# Fitting a minibinder to the charged surface of YhbY

How does a small protein grip a surface covered in charges? The site considered here, on the RNA-binding protein YhbY from Coxiellaceae, mixes acidic and basic side chains with a few nonpolar ones across a helix, a strand and a loop. A binder must compensate for the water it displaces from these charges while also matching the surface's shape.

The target sequence, which may be one domain of the protein: MMLTRSFQKTLIAKAHSLKPVVQLGQNGLTPAVHDEIDVQLLKHELIKIKLNVQDKEAFEELVRLIPEKHQAFCIQSIGRTIVLYKENPNLRK

The starting design, a helical minibinder of 87 residues: SDDARMERLTERLSRALRREARRRGREGDFREALRRVEEGPNPAEKLIEALKFRYELAAEDPDISEEAERLFREALALLKRIRDRAQ

Structure prediction before any mutation:
């Protein structure tokens, strides 16, 4: 599914007020961190993640890897944070 | 049904997490988490709250019983499958 430009702009605006709910440390995307991201996307759909990774190449790899592994959209990347979106229609029941 | 499966997993996982919280002297935290589970508006949200409590315990100390970990994995897999099917 592709996001419309209008919807994406709405998500970016909502993301402005978010605080990171997941932080990746020096160990990167461990199985435990992967599980945490899954749980947070199930609950919130739109989340902010802080990537505490000093190496620029490692940071860039995570920015590509995380959205792919979670089949989520990366809405925004600013500094050492990224914003992920994955719809969960079950939250609207 | 999916709702029935989620309700059964919520019950089983909550019991396993209560035992884990007792072992750690954290029964007060479990009572608060259980309230959030019970207040969930539907079976999926109830189960998600139970998963969040398991994650809180693991962040404090990753030594969680194999029973609780197995139920966590089953619950997470079920919720992801239900989400992906609804899209």
């Amino acid at each position: 599914m592709m996001l419309t430009r209008s919807f994406q702009k709405t998500l970016i605006a909502k993301a402005h007020s978010l605080k990171p709910v997941v932080q990746l440390g020096q160990n990167g995307l461990t199985p435990a961190v992967h599980d945490e991201i899954d749980v947070q996307l199930l609950k919130h759909e739109l989340i902010k993640i802080k990537l505490n990774v000093q190496d620029k190449e490692a940071f860039e790899e995570l920015v590509r890897l995380i959205p792919e592994k979670h089949q989520a959209f990366c809405i925004q990347s600013i500094g050492r944070t990224i914003v992920l979106y994955k719809e969960n229609p079950n939250l609207r029941k | 049904s999916d709702d029935a499966r989620m309700e059964r997993l919520t019950e089983r996982l909550s019991r396993a997490l209560r035992r884990e919280a007792r072992r750690r002297g954290r029964e007060g935290d479990f009572r608060e988490a259980l309230r959030r589970v019970e207040e969930g508006p539907n079976p999926a949200e109830k189960l998600i709250e139970a998963l969040k409590f398991r994650y809180e315990l693991a962040a404090e100390d990753p030594d969680i019983s194999e029973e609780a970990e197995r139920l966590f994995r089953e619950a997470l897999a079920l919720l992801k499958r239900i989400r992906d099917r609804a899209q």

All structures and binding effects described here are computed, not measured. Each trial edits the best design so far and is compared with it.

## Helix 4 and the start of helix 3

Trial 1. What happens when binder helix 4 receives Lys80Arg and Ile82Tyr?

Result: Predicted binding is greatly reduced. Binder Lys80 forms a salt bridge with target Asp38, while binder Ile82 only grazes target Asn90. Arginine keeps the charge, but both replacements are bulkier. The variant cannot be placed reliably on the target, and neither edit can be blamed alone.

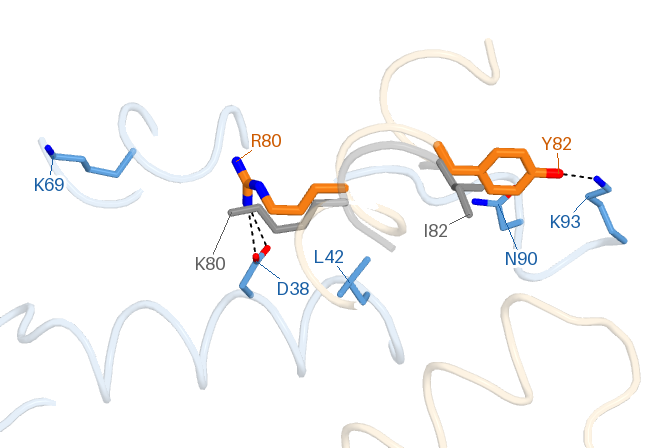
Lys80Arg and Ile82Tyr, with old side chains in gray, new ones in orange, and target residues including Asp38, Leu42 and Asn90 in blue. These views use one predicted model apiece and draw its polar contacts as dashes; the discussion ignores those that don't recur across predictions.

Trial 2. How does Ala44Glu, early in helix 3, fare?

Result: It brings a large predicted loss. The binder's small alanine rests against target Asn90, and with glutamate no dependable binding arrangement emerges. A longer, charged side chain may be hard to accommodate beside this target loop.

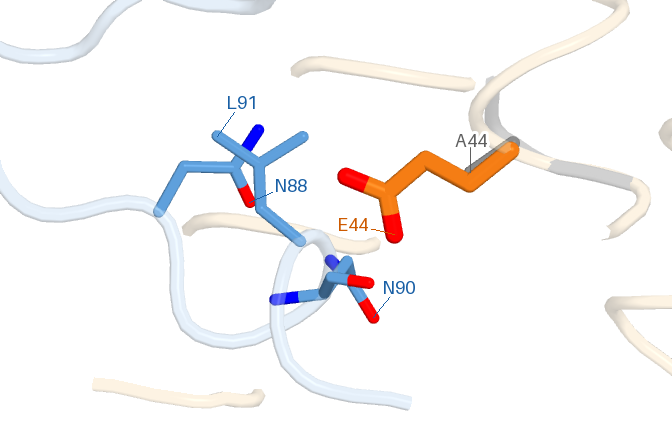
Ala44Glu, overlaid on the earlier design's pose, with target Asn88, Asn90 and Leu91.

Trial 3. What does Arg83Lys do in helix 4?

Result: Predicted affinity is much lower. Binder Arg83 lies against target Leu42, Lys86 and Asn88, despite sharing a positive charge with that lysine. The variant's placement is uncertain. Since the edit preserves charge, arginine's reach and flat guanidinium group probably matter.

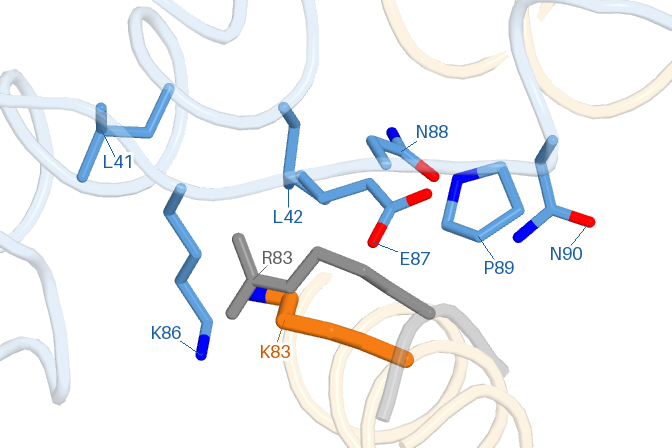
Arg83Lys, overlaid on the earlier pose, with target residues including Leu42, Lys86 and Asn88.

Trial 4. What follows from Leu76Met, also in helix 4?

Result: The edit is expected to reduce affinity. Binder Leu76 sits against target Asp35 and Asp38, whereas the methionine variant has no trustworthy docked position. Both side chains are nonpolar, so branched leucine may simply fit better than flexible methionine.

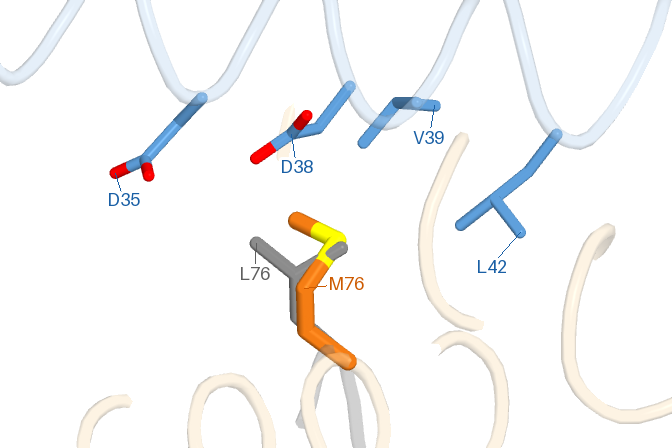
Leu76Met with target Asp35, Asp38, Val39 and Leu42.

Trial 5. What if Ala44Glu is paired with Arg83Phe?

Result: Predicted binding is sharply reduced. The original residues meet the target's loop around Asn88 and Asn90, and the edited binder finds no clear seat. Ala44Glu already causes a large predicted loss alone, so phenylalanine's own effect cannot be read.

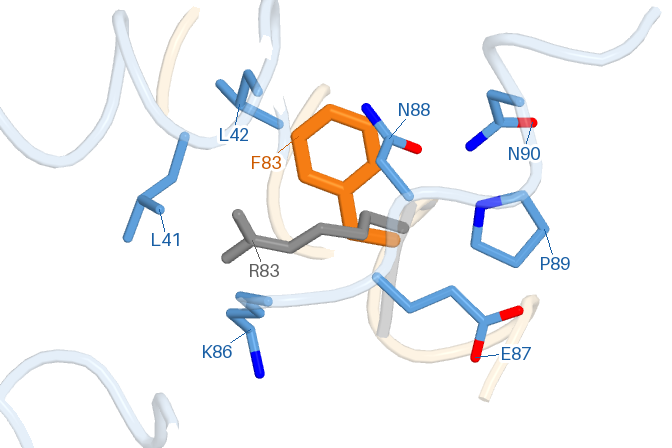
Arg83Phe, overlaid on the earlier pose, with target residues including Leu42, Lys86 and Asn88.

Trial 6. How does the design respond to Glu45Ala in helix 3?

Result: Predicted binding is improved, and the edit is carried forward. Binder Glu45 forms a salt bridge with target Lys43 and leans on target Leu91, while alanine makes no lasting contact. These contacts do not explain the gain. Alanine's preference for helices may help, and an exposed salt bridge often barely repays the cost of shedding water.

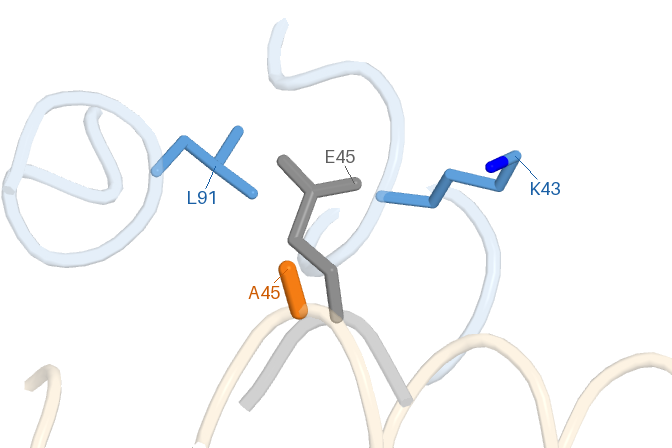
Glu45Ala with target Lys43 and Leu91.

Trial 7. What comes of Leu79Arg in helix 4 together with Gln87Met at the binder's tip?

Result: The pair gives a large predicted loss. Binder Leu79 meets target Leu42, and binder Gln87 hydrogen-bonds to the backbone of target Glu87. No reliable complex is modelled afterward. Putting charge into a nonpolar contact, removing the glutamine amide, or both could be responsible.

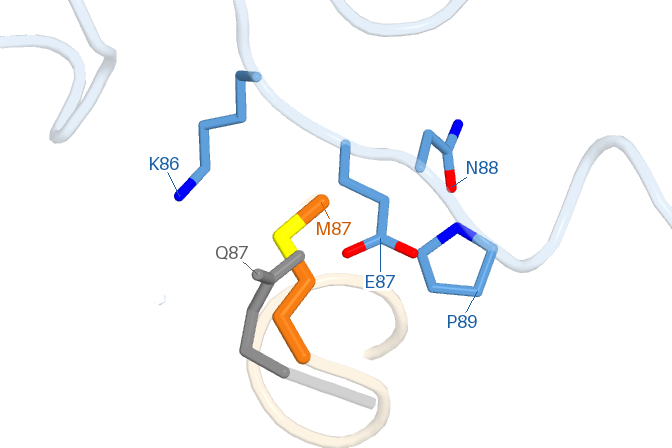
Gln87Met, overlaid on the earlier pose, with target Lys86, Glu87, Asn88 and Pro89.

Trial 8. What is the effect of Ile82Val in helix 4?

Result: Predicted affinity is higher, so Ile82Val joins Glu45Ala in the best design so far. Where isoleucine only brushes target Asn90, valine makes a backbone hydrogen bond with it. Valine's side chain cannot form such a bond, but its smaller size may let the chains settle closer.

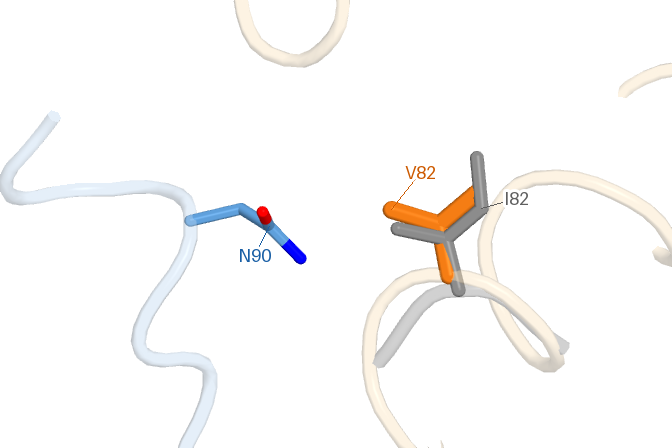
Ile82Val with target Asn90.

## Around target Leu42 and Lys43

Trial 9. How do Ile48Gln and Glu49Asp in helix 3 fare together?

Result: Predicted binding is reduced. Binder Ile48 nestles against target Leu42 and Lys43, but glutamine only skims them and their neighbors. Binder Asp49 retains the salt bridge to target Lys43, while binder Asn42 loses its hydrogen bond to the backbone of target Asn90. Looser nonpolar packing is a plausible cause, though neither edit is tested alone.

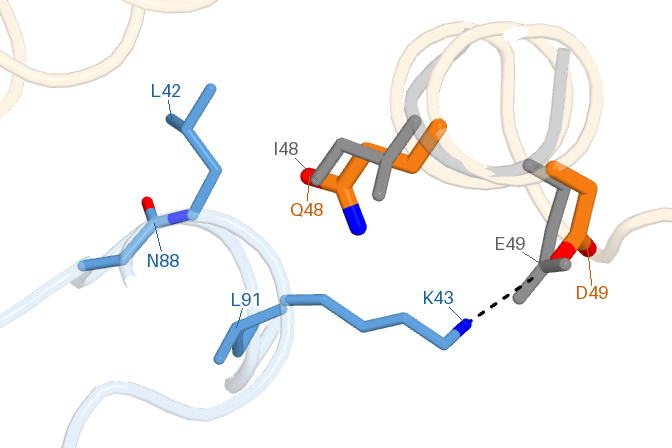
Ile48Gln and Glu49Asp with target Leu42, Lys43, Asn88 and Leu91.

Trial 10. What does Leu79Phe do in helix 4?

Result: It is expected to reduce affinity greatly. The binder's leucine touches target Leu42, and with phenylalanine the docking becomes uncertain. Being nonpolar is apparently not enough here, perhaps because a rigid ring needs more room.

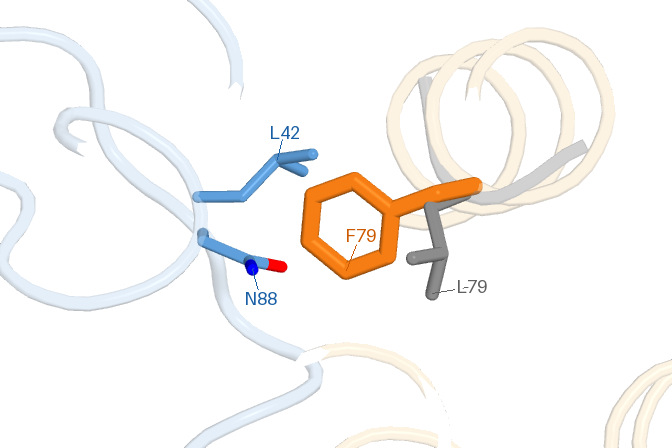
Leu79Phe, overlaid on the earlier pose, with target Leu42 and Asn88.

Trial 11. What happens with Glu49Gln in helix 3?

Result: Predicted affinity is far lower. The salt bridge from binder Glu49 to target Lys43 dwindles to a glancing contact. Glutamine is nearly the same size but neutral, which points to the negative charge as the useful feature. Compare trial 6: salt bridges to the same lysine need not be equally valuable.

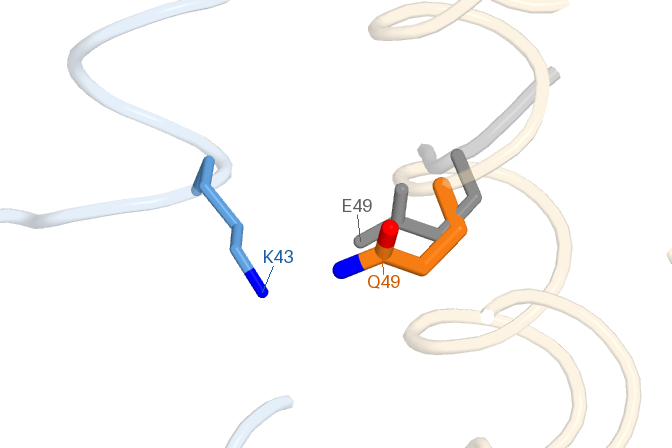
Glu49Gln with target Lys43.

## Around target Asp35 and Glu36

Trial 12. How does Phe72Ile in helix 4 turn out?

Result: It produces a predicted loss. The ring of binder Phe72 lies against target Asp35 and Val39, while isoleucine keeps no consistent contact. The shorter side chain probably cannot span the gap.

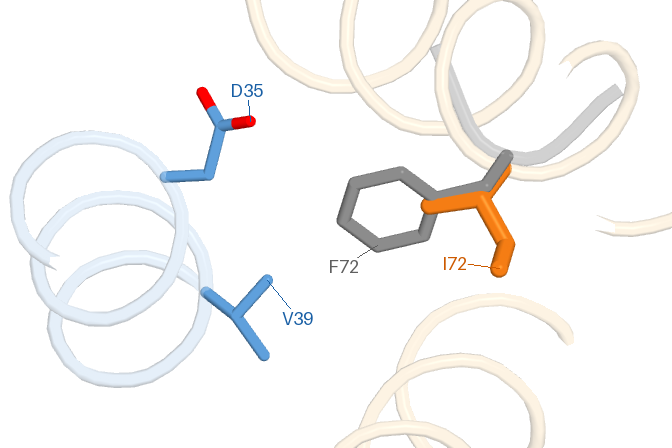
Phe72Ile with target Asp35 and Val39.

Trial 13. What about Phe72Tyr combined with Gln87Lys?

Result: Predicted binding is reduced. Binder Tyr72 hydrogen-bonds to target Asp35 in place of the earlier ring packing, and binder Arg73 loses its salt bridge to that aspartate. At the tip, lysine gives up glutamine's contacts with target Glu87 and Pro89 and sits near target Lys86. Binder Lys52 also comes close to target Lys43. The new hydrogen bond seems not to offset the lost contacts and neighboring positive charges, though the edits' shares are unknown.

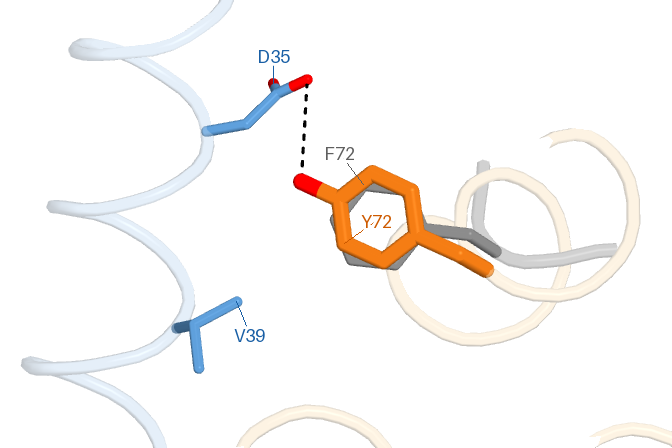
Phe72Tyr with target Asp35 and Val39.

Trial 14. What follows from Glu32Ser in helix 2 and Tyr55Arg in helix 3?

Result: The pair is expected to enhance affinity, and both edits are carried forward. Binder Tyr55 rests on target Glu36, and arginine preserves that contact while adding a salt bridge. Binder position 32 has no persistent target contact before or after. The new charge pair is the likelier explanation, but no trial separates the edits.

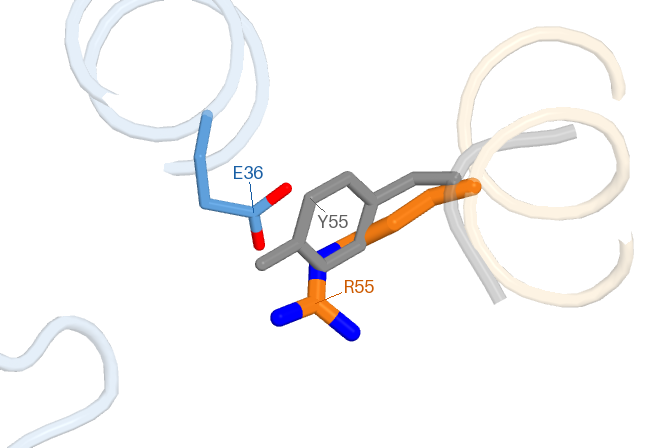
Tyr55Arg with target Glu36.

## The middle of the interface and its outskirts

Trial 15. What is the effect of Leu79Gln in helix 4?

Result: Predicted binding is strongly reduced. Without the leucine that meets target Leu42, the binder has no well-defined place on the target. Glutamine is roughly similar in size, so its polar amide probably makes a poor partner for that nonpolar side chain.

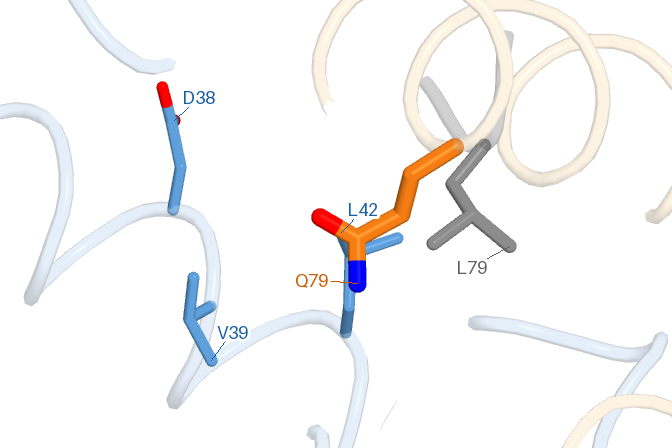
Leu79Gln, overlaid on the earlier pose, with target Asp38, Val39 and Leu42.

Trial 16. How do Glu66Ala and Leu79Ala, both in helix 4, fare?

Result: Predicted affinity is much lower. Binder Glu66 has no regular partner on the target, whereas binder Leu79 covers target Leu42, and the variant's position is unresolved. Alanine may be too short to replace leucine, although Glu66Ala could also contribute.

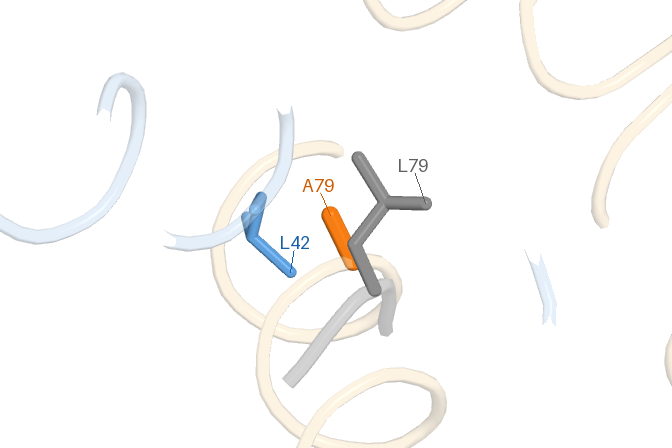
Leu79Ala, overlaid on the earlier pose, with target Leu42.

Trial 17. What does Lys52Ala do in helix 3?

Result: Predicted binding is essentially unchanged, and the edit is not kept. Binder Lys52 lightly brushes target Val39, Lys43 and His44, while alanine settles against target Lys43. The small changes in contact may cancel out.

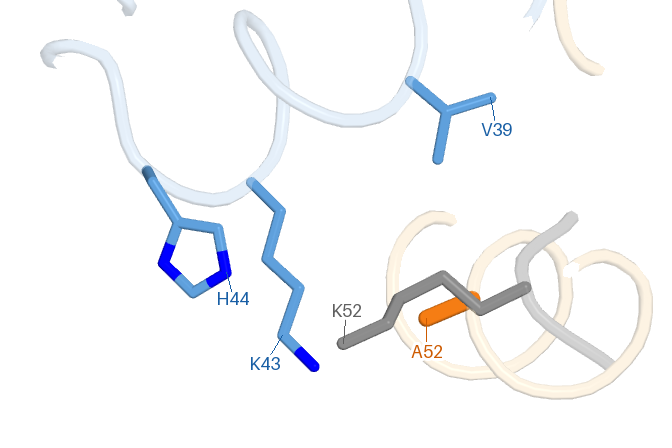
Lys52Ala with target Val39, Lys43 and His44.

Trial 18. What happens with Arg5Glu in helix 1?

Result: Predicted affinity stays about the same, and the binder keeps Arg5. Neither side chain holds a contact with the target, which probably explains why reversing the charge matters so little.

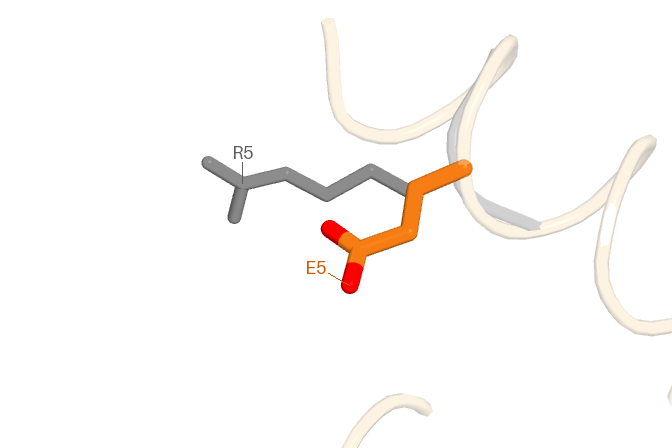
Arg5Glu, with no target residue close enough to be drawn.

## The whole interface

The best design overall carries Glu32Ser, Glu45Ala, Tyr55Arg and Ile82Val. Its predicted binding is greatly improved over the start, and its interface is modelled with confidence.

Its sequence: SDDARMERLTERLSRALRREARRRGREGDFRSALRRVEEGPNPAAKLIEALKFRRELAAEDPDISEEAERLFREALALLKRVRDRAQ

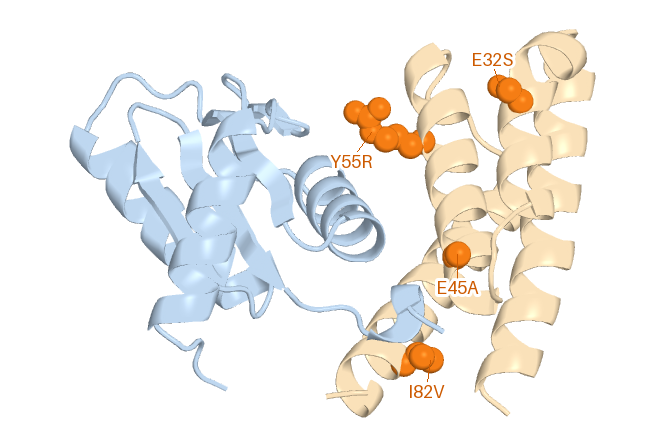
The final complex, with the target in pale blue, the binder in pale orange, and side chains that differ from the start as orange spheres.

What does this target want from a binder? Along its helix, the predictions favor nonpolar side chains of particular shapes. Binder Leu79 against target Leu42 is the clearest case, since every variant replacing it shows a large predicted loss. They also favor binder Phe72 over target Asp35 and Val39, binder Leu76 beside target Asp38 and, less certainly, binder Ile48 against target Leu42 and Lys43.

Around that packing, the predictions favor an acid at binder position 49 for target Lys43 and, judging from paired edits, arginine at binder position 55 for target Glu36. Binder Arg73, Lys80 and Asp84 form salt bridges with target Asp35, Asp38 and Lys86, respectively, though none is tested alone. Near the target's loop, the preferred binder residues are arginine at 83, valine at 82 and alanine at 44 and 45.

The predictions argue against changing the size or polarity of binder Leu79, neutralizing binder Glu49, shortening binder Phe72 or Arg83, and placing glutamate at binder position 44. More tentatively, they discourage gaining a hydrogen bond at the expense of existing packing and charge pairs.